The starting design is a 125-residue nanobody that sits across a helix and neighbouring loops of its target, a bacterial DUF4276 family protein. All structures and outcomes here are computed, not measured.

Target sequence: MKEIRYTLLSDGSSDKALLPILTWLLRLHGVECAIQSQWADFRRLPQQPQDHSKRIELSLNLYPCDLLFIHRDAEKEPREKRVSEIKKAVEGIRESVSVPFICVVPVRMTEAWLLFDEAAIRRAAENPRGKQPLNLPNLSKCEELPDPKQYLCQLLRQASGLTGRRLKKFRAREREKIQRIAELIDDFSALQSLSAFQLLEADIKQMLKRQSW

Starting binder: EVQLVESGGGVVQPGGSLRLSCAASGFIFRKRLMSWVRQAPGKGPEWVSSILRSGAFTLYADSVKGRFTISRDNSKNTLYLQMNSLRPEDTALYYCARDLTYEQLISGRVELPHSSQGTLVTVSS

Here is the predicted structure of the unmutated complex.
């Protein structure tokens, strides 16, 4: 196999931060060929489906792939409820789904997986040599945070060292900087202690064994 | 071999209606996203409308939204385009196509399918 192409279908553009994580997990577990990642972007389409089954079908039509990752944030719900919702949506269009799929359901939201790397946060804040103390959460507590996105935005602002008008301009680009954090992290192994990450990793390992990739 | 045969074009006055058909063979029609594409005289091909394999979701270019309706009958391997409230700028050679990419849909720029001759629609004042 010369290449594996995968597509990530998520509810929002901020979940593109998952792409480096998913590629890293595939590499970690033995994918040696080229990996082409795609994010299923429907924002520029003249009309966008709201129904999850239609979104999955559209993703498979417009972003052909060997592997589909279907993301939902758990938010206040148990992870297994989101996984069940994804599987029901796939079952409703089973004849249209010809590739393996994997559910990606972080506890609360994707940003919970971006809180651990101080150097990446400082670099994304464009202040890599900054000395401002950052209150990174204990890794074991990341899945307990009620609003990981707000926490991460706060860390970015602190890392920037900016005040006043410059900080106001910085805050307008926080979504862009969150994506940058994921791109700057080289090693996601710290996340292997988190429960939702462990389940994702197990699903990837099982899928790779079945496909003999 | 893939074959797409368009029909139903003709000459109509502005405000008129036409229904185009596309008979498909040589592939599993019910498994493909299908589209209408048109080329006006002296212009490049442009995307008009698309429909998912199930028929459950449709897309339209802004220039035709509200006036044109794409549909399909998977039991007959046929794609349709109902064109209402036709305007002179709708004058074009109309083609059906399978499997357009995201970039083609958002840019509106497409290549003409090699498997068909199209059907001519003329809207004359």
């Amino acid at each position: 196999m010369k290449e594996i192409r995968y597509t990530l279908l998520s509810d929002g553009s901020s979940d593109k931060a998952l792409l480096p994580i998913l590629t890293w997990l595939l590499r970690l577990h033995g994918v040696e060929c080229a990996i082409q990642s795609q994010w299923a972007d429907f924002r520029r389409l003249p009309q966008q489906p709201q129904d999850h089954s239609k979104r999955i079908e559209l993703s498979l039509n417009l972003y052909p792939c060997d592997l589909l990752f279907i993301h939902r944030d758990a938010e206040k719900e148990p992870r297994e409820k989101r996984v069940s919702e994804i599987k029901k949506a796939v079952e409703g269009i089973r004849e249209s789904v010809s590739v393996p799929f994997i559910c990606v359901v972080p506890v609360r939201m994707t940003e919970a997986w971006l809180l651990f790397d101080e150097a990446a946060i400082r670099r994304a804040a464009e202040n890599p040599r900054g000395k401002q103390p950052l209150n990174l959460p204990n890794l074991s507590k990341c899945e307990e945070l009620p609003d990981p996105k707000q926490y991460l935005c706060q860390l970015l602002r602190q890392a920037s060292g900016l005040t006043g008008r410059r900080l106001k301009k910085f805050r307008a680009r926080e979504r862009e900087k969150i994506q940058r954090i994921a791109e700057l992290i080289d090693d996601f192994s710290a996340l292997q202690s988190l429960s939702a990450f462990q389940l994702l990793e197990a699903d990837i390992k099982q899928m790779l064994k079945r496909q003999s990739w | 071999e893939v074959q797409l045969v368009e029909s139903g074009g003709g000459v109509v006055q502005p405000g008129g209606s036409l229904r185009l058909s596309c008979a498909a063979s040589g592939f599993i029609f019910r498994k493909r996203l299908m589209s209408w594409v048109r080329q006006a005289p002296g212009k490049g091909p442009e995307w008009v409308s698309s429909i998912l394999r199930s028929g459950a979701f449709t897309l339209y270019a802004d220039s035709v939204k509200g006036r044109f309706t794409i549909s399909r009958d998977n039991s007959k391997n046929t794609l349709y385009l109902q064109m209402n409230s036709l305007r002179p700028e709708d004058t074009a050679l109309y083609y059906c196509a399978r499997d357009l990419t995201y970039e083609q849909l958002i840019s509106g720029r497409v290549e003409l399918p090699h498997s068909s001759q199209g059907t001519l629609v003329t809207v004359s004042s």

Numbering runs sequentially along each chain, not by an antibody scheme. Binder Leu33, Leu52, Arg53 and Ser54 meet the target helix around Glu57, Leu58 and Asn61. Binder Trp47, Phe57, Leu59 and Tyr60 line the target loop from Pro46 to Pro49, while binder Tyr102, Leu105 and Ile106 cover a patch around target Arg44, Leu45 and Leu62. Binder Arg30 forms a salt bridge with target Glu95. Every mutation is made in the binder, on the best design so far, and judged against that design.

Leu105Pro replaces a leucine resting on target Leu45 and Leu62. As long as it is included, the binder is predicted to underperform the starting design. The mutant cannot be placed reliably on the target. Proline restricts the backbone and lacks an amide hydrogen, so it may distort this binder loop.

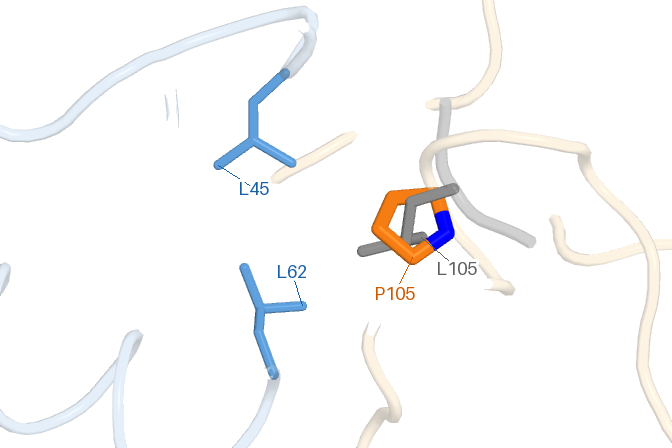
Leu105Pro beside target Leu45 and Leu62, with the old side chain gray, the new one orange and target residues blue. Here and below, any dashes link polar atoms that lie close in one sampled model; the text follows the consensus of the predictions, so the two can differ.

Leu59Tyr changes a residue lying against target Pro46 and Gln47. The computed call: far worse. No dependable binding arrangement emerges, perhaps because the aromatic ring needs more room than the target loop leaves. Leu59 stays.

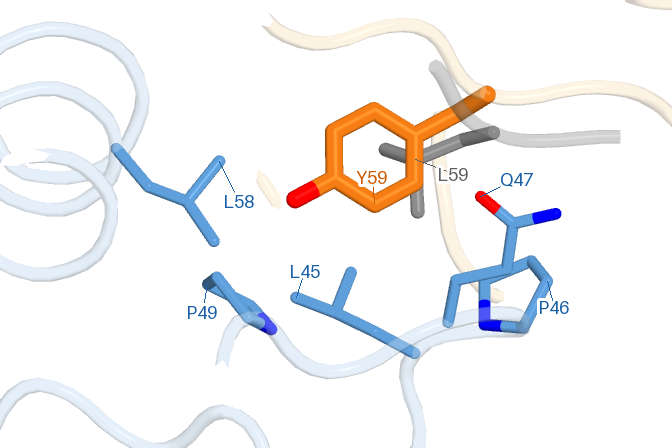
Leu59Tyr with target Leu45, Pro46, Gln47, Pro49 and Leu58.

Ala56Gln lengthens a side chain that only grazes target Lys54. The mutation is predicted to be binding-neutral and is not kept. Glutamine brushes target Lys54 and Glu57 without engaging either, which suggests a position at the rim of the interface.

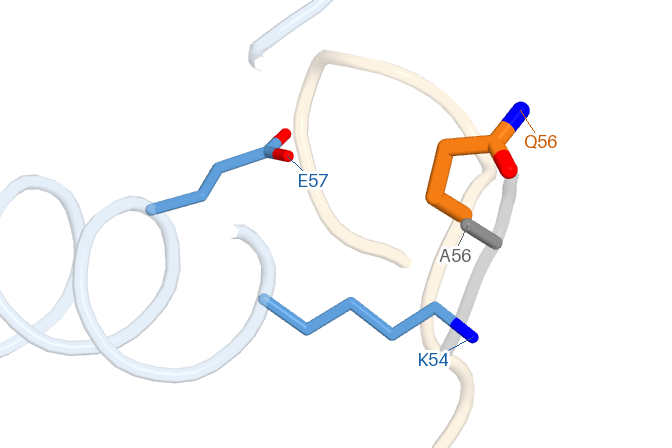
Ala56Gln near target Lys54 and Glu57.

Leu52Tyr puts a ring where leucine presses on target Glu57 and Leu58. With it included, the binder is expected to fall far behind the starting design. The model finds no convincing placement, and a likely cause is too much bulk against the helix.

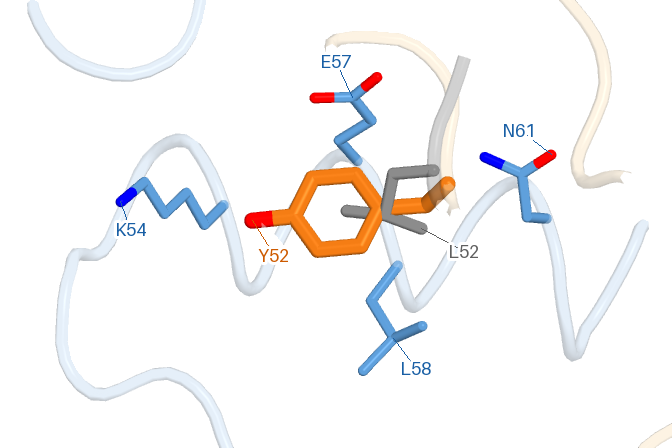
Leu52Tyr facing target Lys54, Glu57, Leu58 and Asn61.

Arg53Asn shortens and neutralizes a residue that leans on target Glu57 and Ser96. The predicted call: better, and this mutant becomes the best design so far. Asparagine hydrogen-bonds to target Glu57, Asn61 and Ser96. Binder Leu33 also gains a backbone hydrogen bond to target Asn61, and binder Leu52 reaches target Lys54. A short amide that both donates and accepts hydrogen bonds seems to suit this polar patch better than arginine, which forms no salt bridge here.

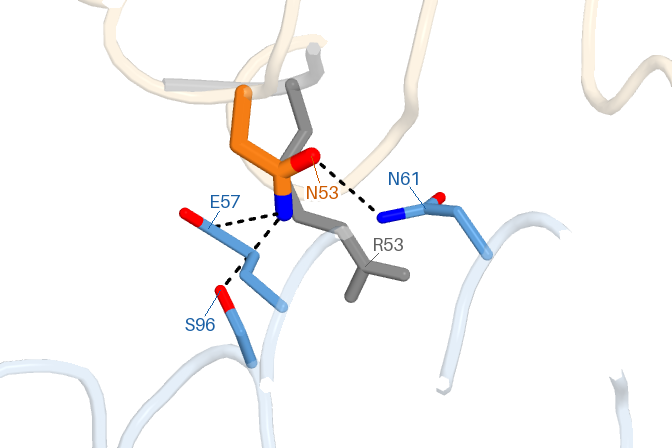
Arg53Asn among target Glu57, Asn61 and Ser96.

Leu59Tyr is now tried alongside Asn53, again replacing the leucine on target Pro46 and Gln47. It is a large loss for predicted binding and is dropped. The complex is again uncertain, so the change at binder position 53 apparently does not offset the suspected crowding.

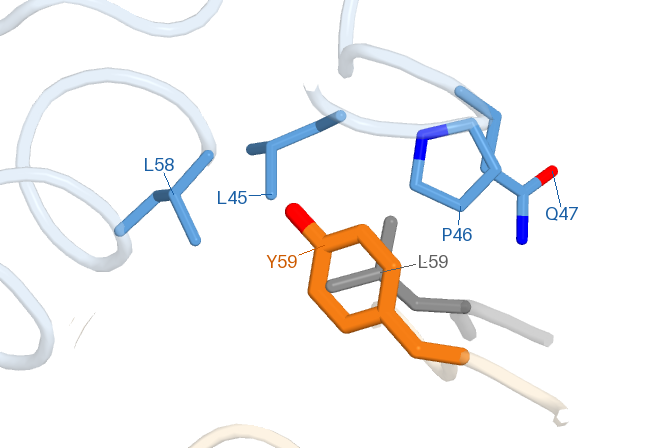
Leu59Tyr with target Leu45, Pro46, Gln47 and Leu58.

Leu52Asp introduces an acid where leucine touches target Lys54, Glu57 and Leu58. As long as it is present, the binder is predicted to trail the best design so far by a wide margin. There is no trustworthy pose to inspect. A carboxylate would plausibly repel target Glu57 and be costly to bury against target Leu58.

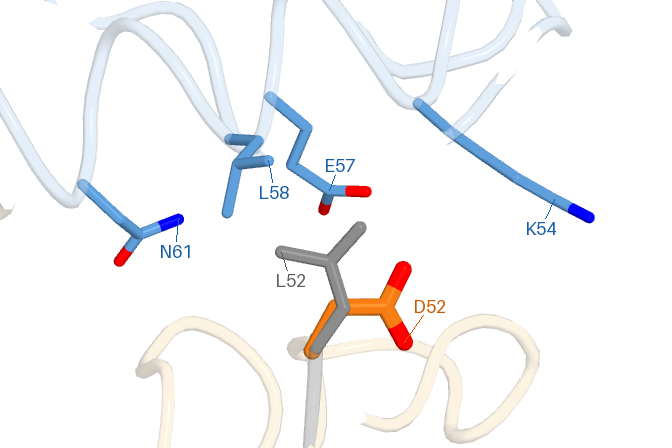
Leu52Asp laid onto the earlier design's pose, with target Lys54, Glu57, Leu58 and Asn61.

Asn53Val exchanges the amide bonded to target Glu57, Asn61 and Ser96 for a branched hydrocarbon. The modelled call: worse, so Asn53 stays. Valine still contacts target Glu57 and makes a backbone hydrogen bond to it, but the bonds to target Asn61 and Ser96 disappear. This suggests that asparagine's advantage comes from its polar groups as well as its size.

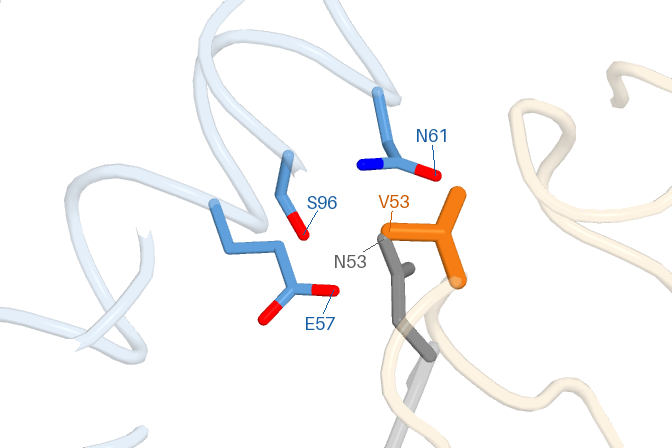
Asn53Val among target Glu57, Asn61 and Ser96.

Leu105Ile moves the branch point of the side chain sitting on target Leu45 and Leu62. It is a predicted gain for binding and is carried forward with Asn53. Isoleucine only skims those two residues. Binder Leu52 trades its contact with target Lys54 for one with target Asn61, and binder Tyr102 loses its hydrogen bond to the backbone of target Asp41. These contacts do not explain the gain.

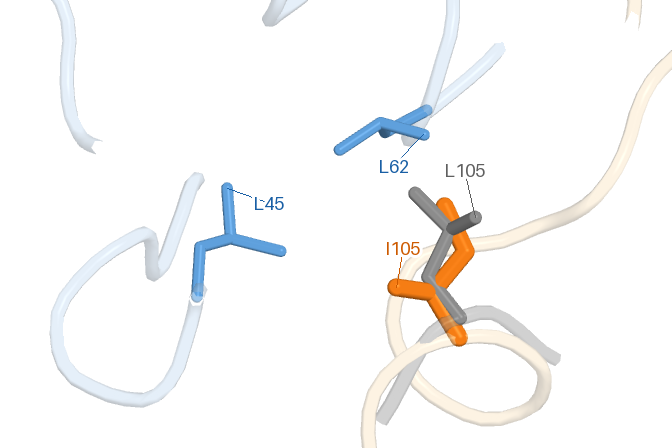
Leu105Ile beside target Leu45 and Leu62.

Thr101Tyr enlarges a residue that scarcely reaches target Leu62. With this mutation, the binder is expected to track the best design so far closely. The ring settles on target Pro64, but that contact appears to add little, and Thr101 is retained.

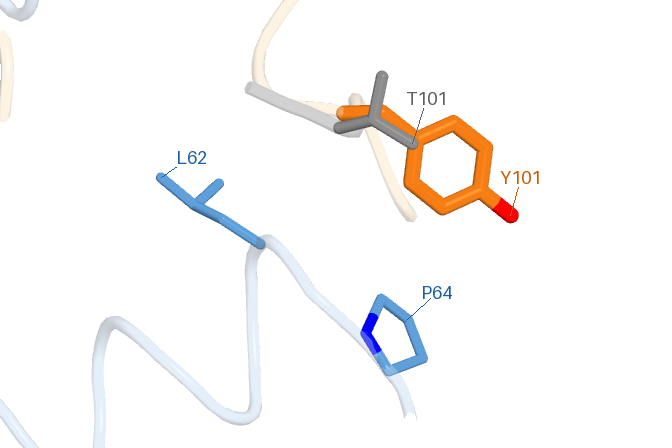
Thr101Tyr near target Leu62 and Pro64.

Ala56Gly removes a methyl group that now rests on target Lys54. The computed call: no real difference, and Ala56 stays. Glycine makes only faint contact with that lysine. Binder Leu52 shifts from target Asn61 back to Lys54, binder Asn53 gains a backbone hydrogen bond to target Glu57, and binder Tyr102 recovers its bond to target Asp41. These small rearrangements may cancel out.

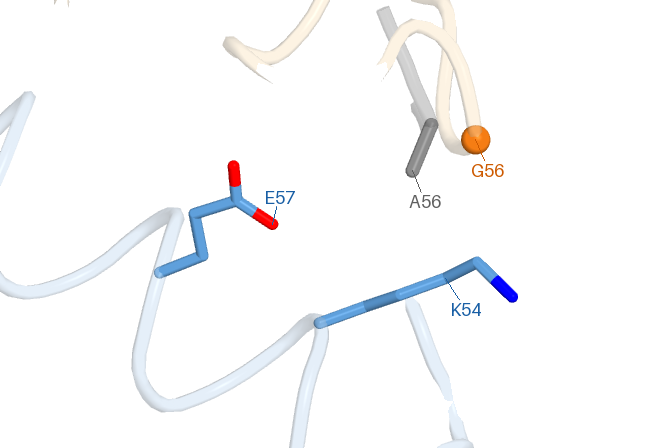
Ala56Gly near target Lys54 and Glu57.

Leu52Thr places a smaller, hydroxyl-bearing residue where leucine meets target Glu57, Leu58 and Asn61. It is a gain for modelled binding and joins Asn53 and Ile105 in the best design so far. Threonine keeps those contacts and adds a hydrogen bond to target Glu57. It probably fits because it offers a donor without tyrosine's bulk or aspartate's charge.

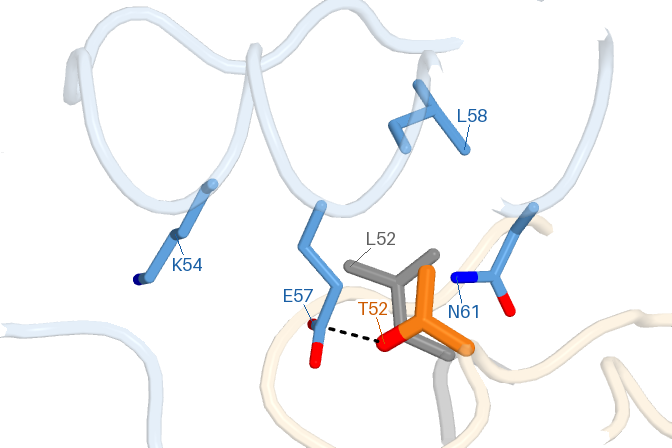
Leu52Thr facing target Lys54, Glu57, Leu58 and Asn61.

Leu33Met substitutes a more flexible chain for the leucine on target Asn61 and Leu62. With it in place, the binder is predicted to stay level with the best design so far. Methionine touches the same pair and seems to do the same job, so Leu33 remains.

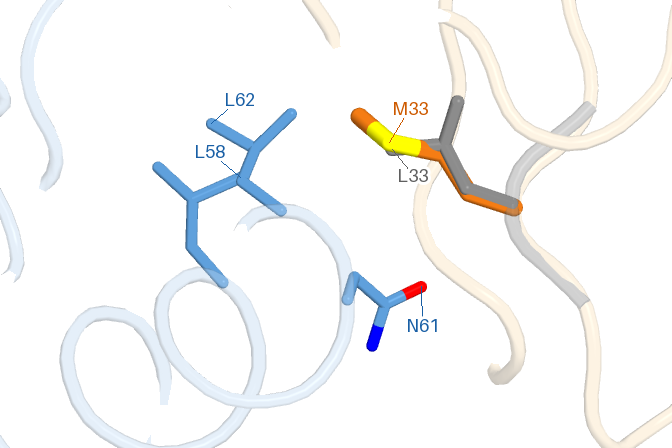
Leu33Met with target Leu58, Asn61 and Leu62.

Ser54Gln extends a residue that hydrogen-bonds to target Glu57 and lies against target Glu95. The predicted call: about the same, and Ser54 stays. Glutamine contacts both, with a backbone hydrogen bond to Glu57 and a hydrogen bond to Glu95. Binder Gly55 and Ala56 also gain backbone bonds to target Glu57. The cost of ordering and desolvating a longer polar chain may offset the richer network.

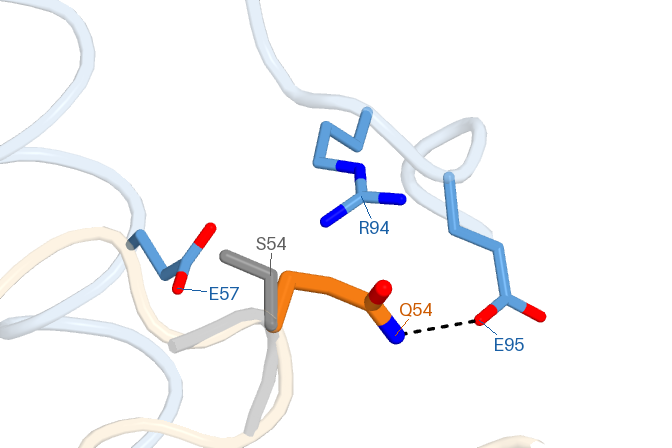
Ser54Gln among target Glu57, Arg94 and Glu95.

Leu59Ile reshapes the side chain now nestled against target Leu45 and Gln47. It is computed to be binding-neutral and is not adopted. Isoleucine keeps target Leu45 and exchanges Gln47 for Pro46. The site appears to accept an aliphatic residue of the same size, consistent with tyrosine being too large.

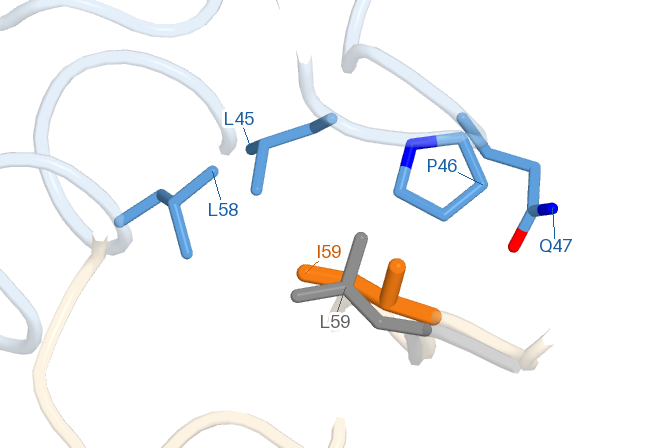
Leu59Ile with target Leu45, Pro46, Gln47 and Leu58.

Ile106Asp puts a charge where isoleucine contacts target Arg44 and Leu45. As long as it is included, the binder is expected to roughly match the best design so far, and Ile106 is kept. Aspartate forms a salt bridge with target Arg44, while binder Tyr102 gains contact with that arginine and binder Ile105 with target Leu45. The ion pair may simply compensate for lost hydrophobic contact.

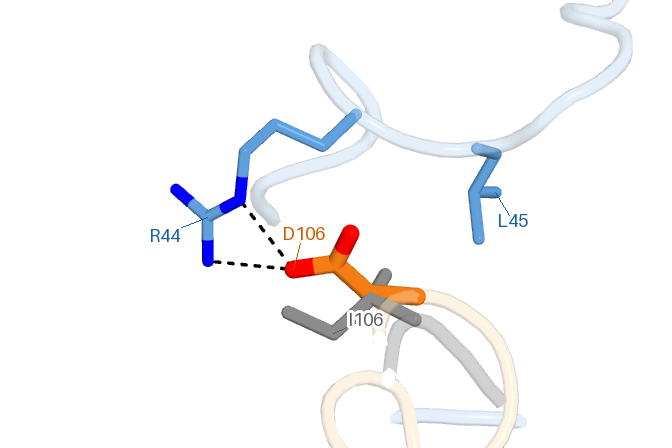
Ile106Asp beside target Arg44 and Leu45.

The best design overall carries Leu52Thr, Arg53Asn and Leu105Ile. It ranks far above the start in predicted binding, and its interface is modelled with confidence.

Final binder: EVQLVESGGGVVQPGGSLRLSCAASGFIFRKRLMSWVRQAPGKGPEWVSSITNSGAFTLYADSVKGRFTISRDNSKNTLYLQMNSLRPEDTALYYCARDLTYEQIISGRVELPHSSQGTLVTVSS

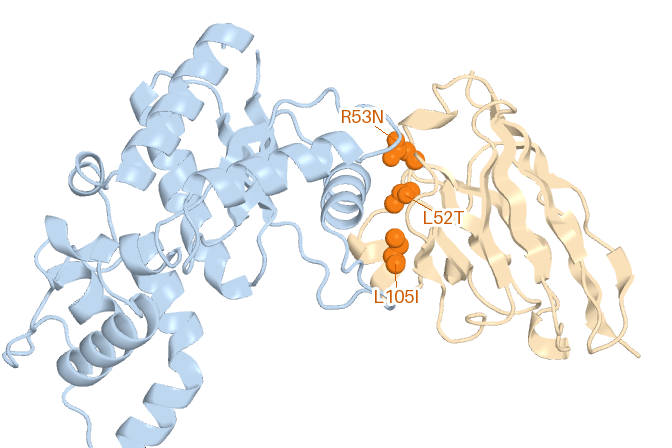
The whole final complex, with the target pale blue, the binder pale orange and the side chains that differ from the start as orange spheres.

Against this target, the predictions favor compact, neutral hydrogen-bonding residues facing the helix: threonine at binder position 52 for target Glu57, and asparagine at 53, which engages target Asn61 in the final complex. They favor leucine or isoleucine at binder position 59, and isoleucine over leucine at 105. Binder Trp47, Phe57 and Tyr102 supply aromatic packing along target residues 41 to 49, and binder Arg30 pairs with target Glu95, although no mutant tests these positions. The substitutions tried at binder positions 33, 54, 56, 101 and 106 change little, even when they add contacts. The predictions argue against tyrosine at binder position 52 or 59, aspartate at 52, valine in place of the amide at 53, and proline at 105.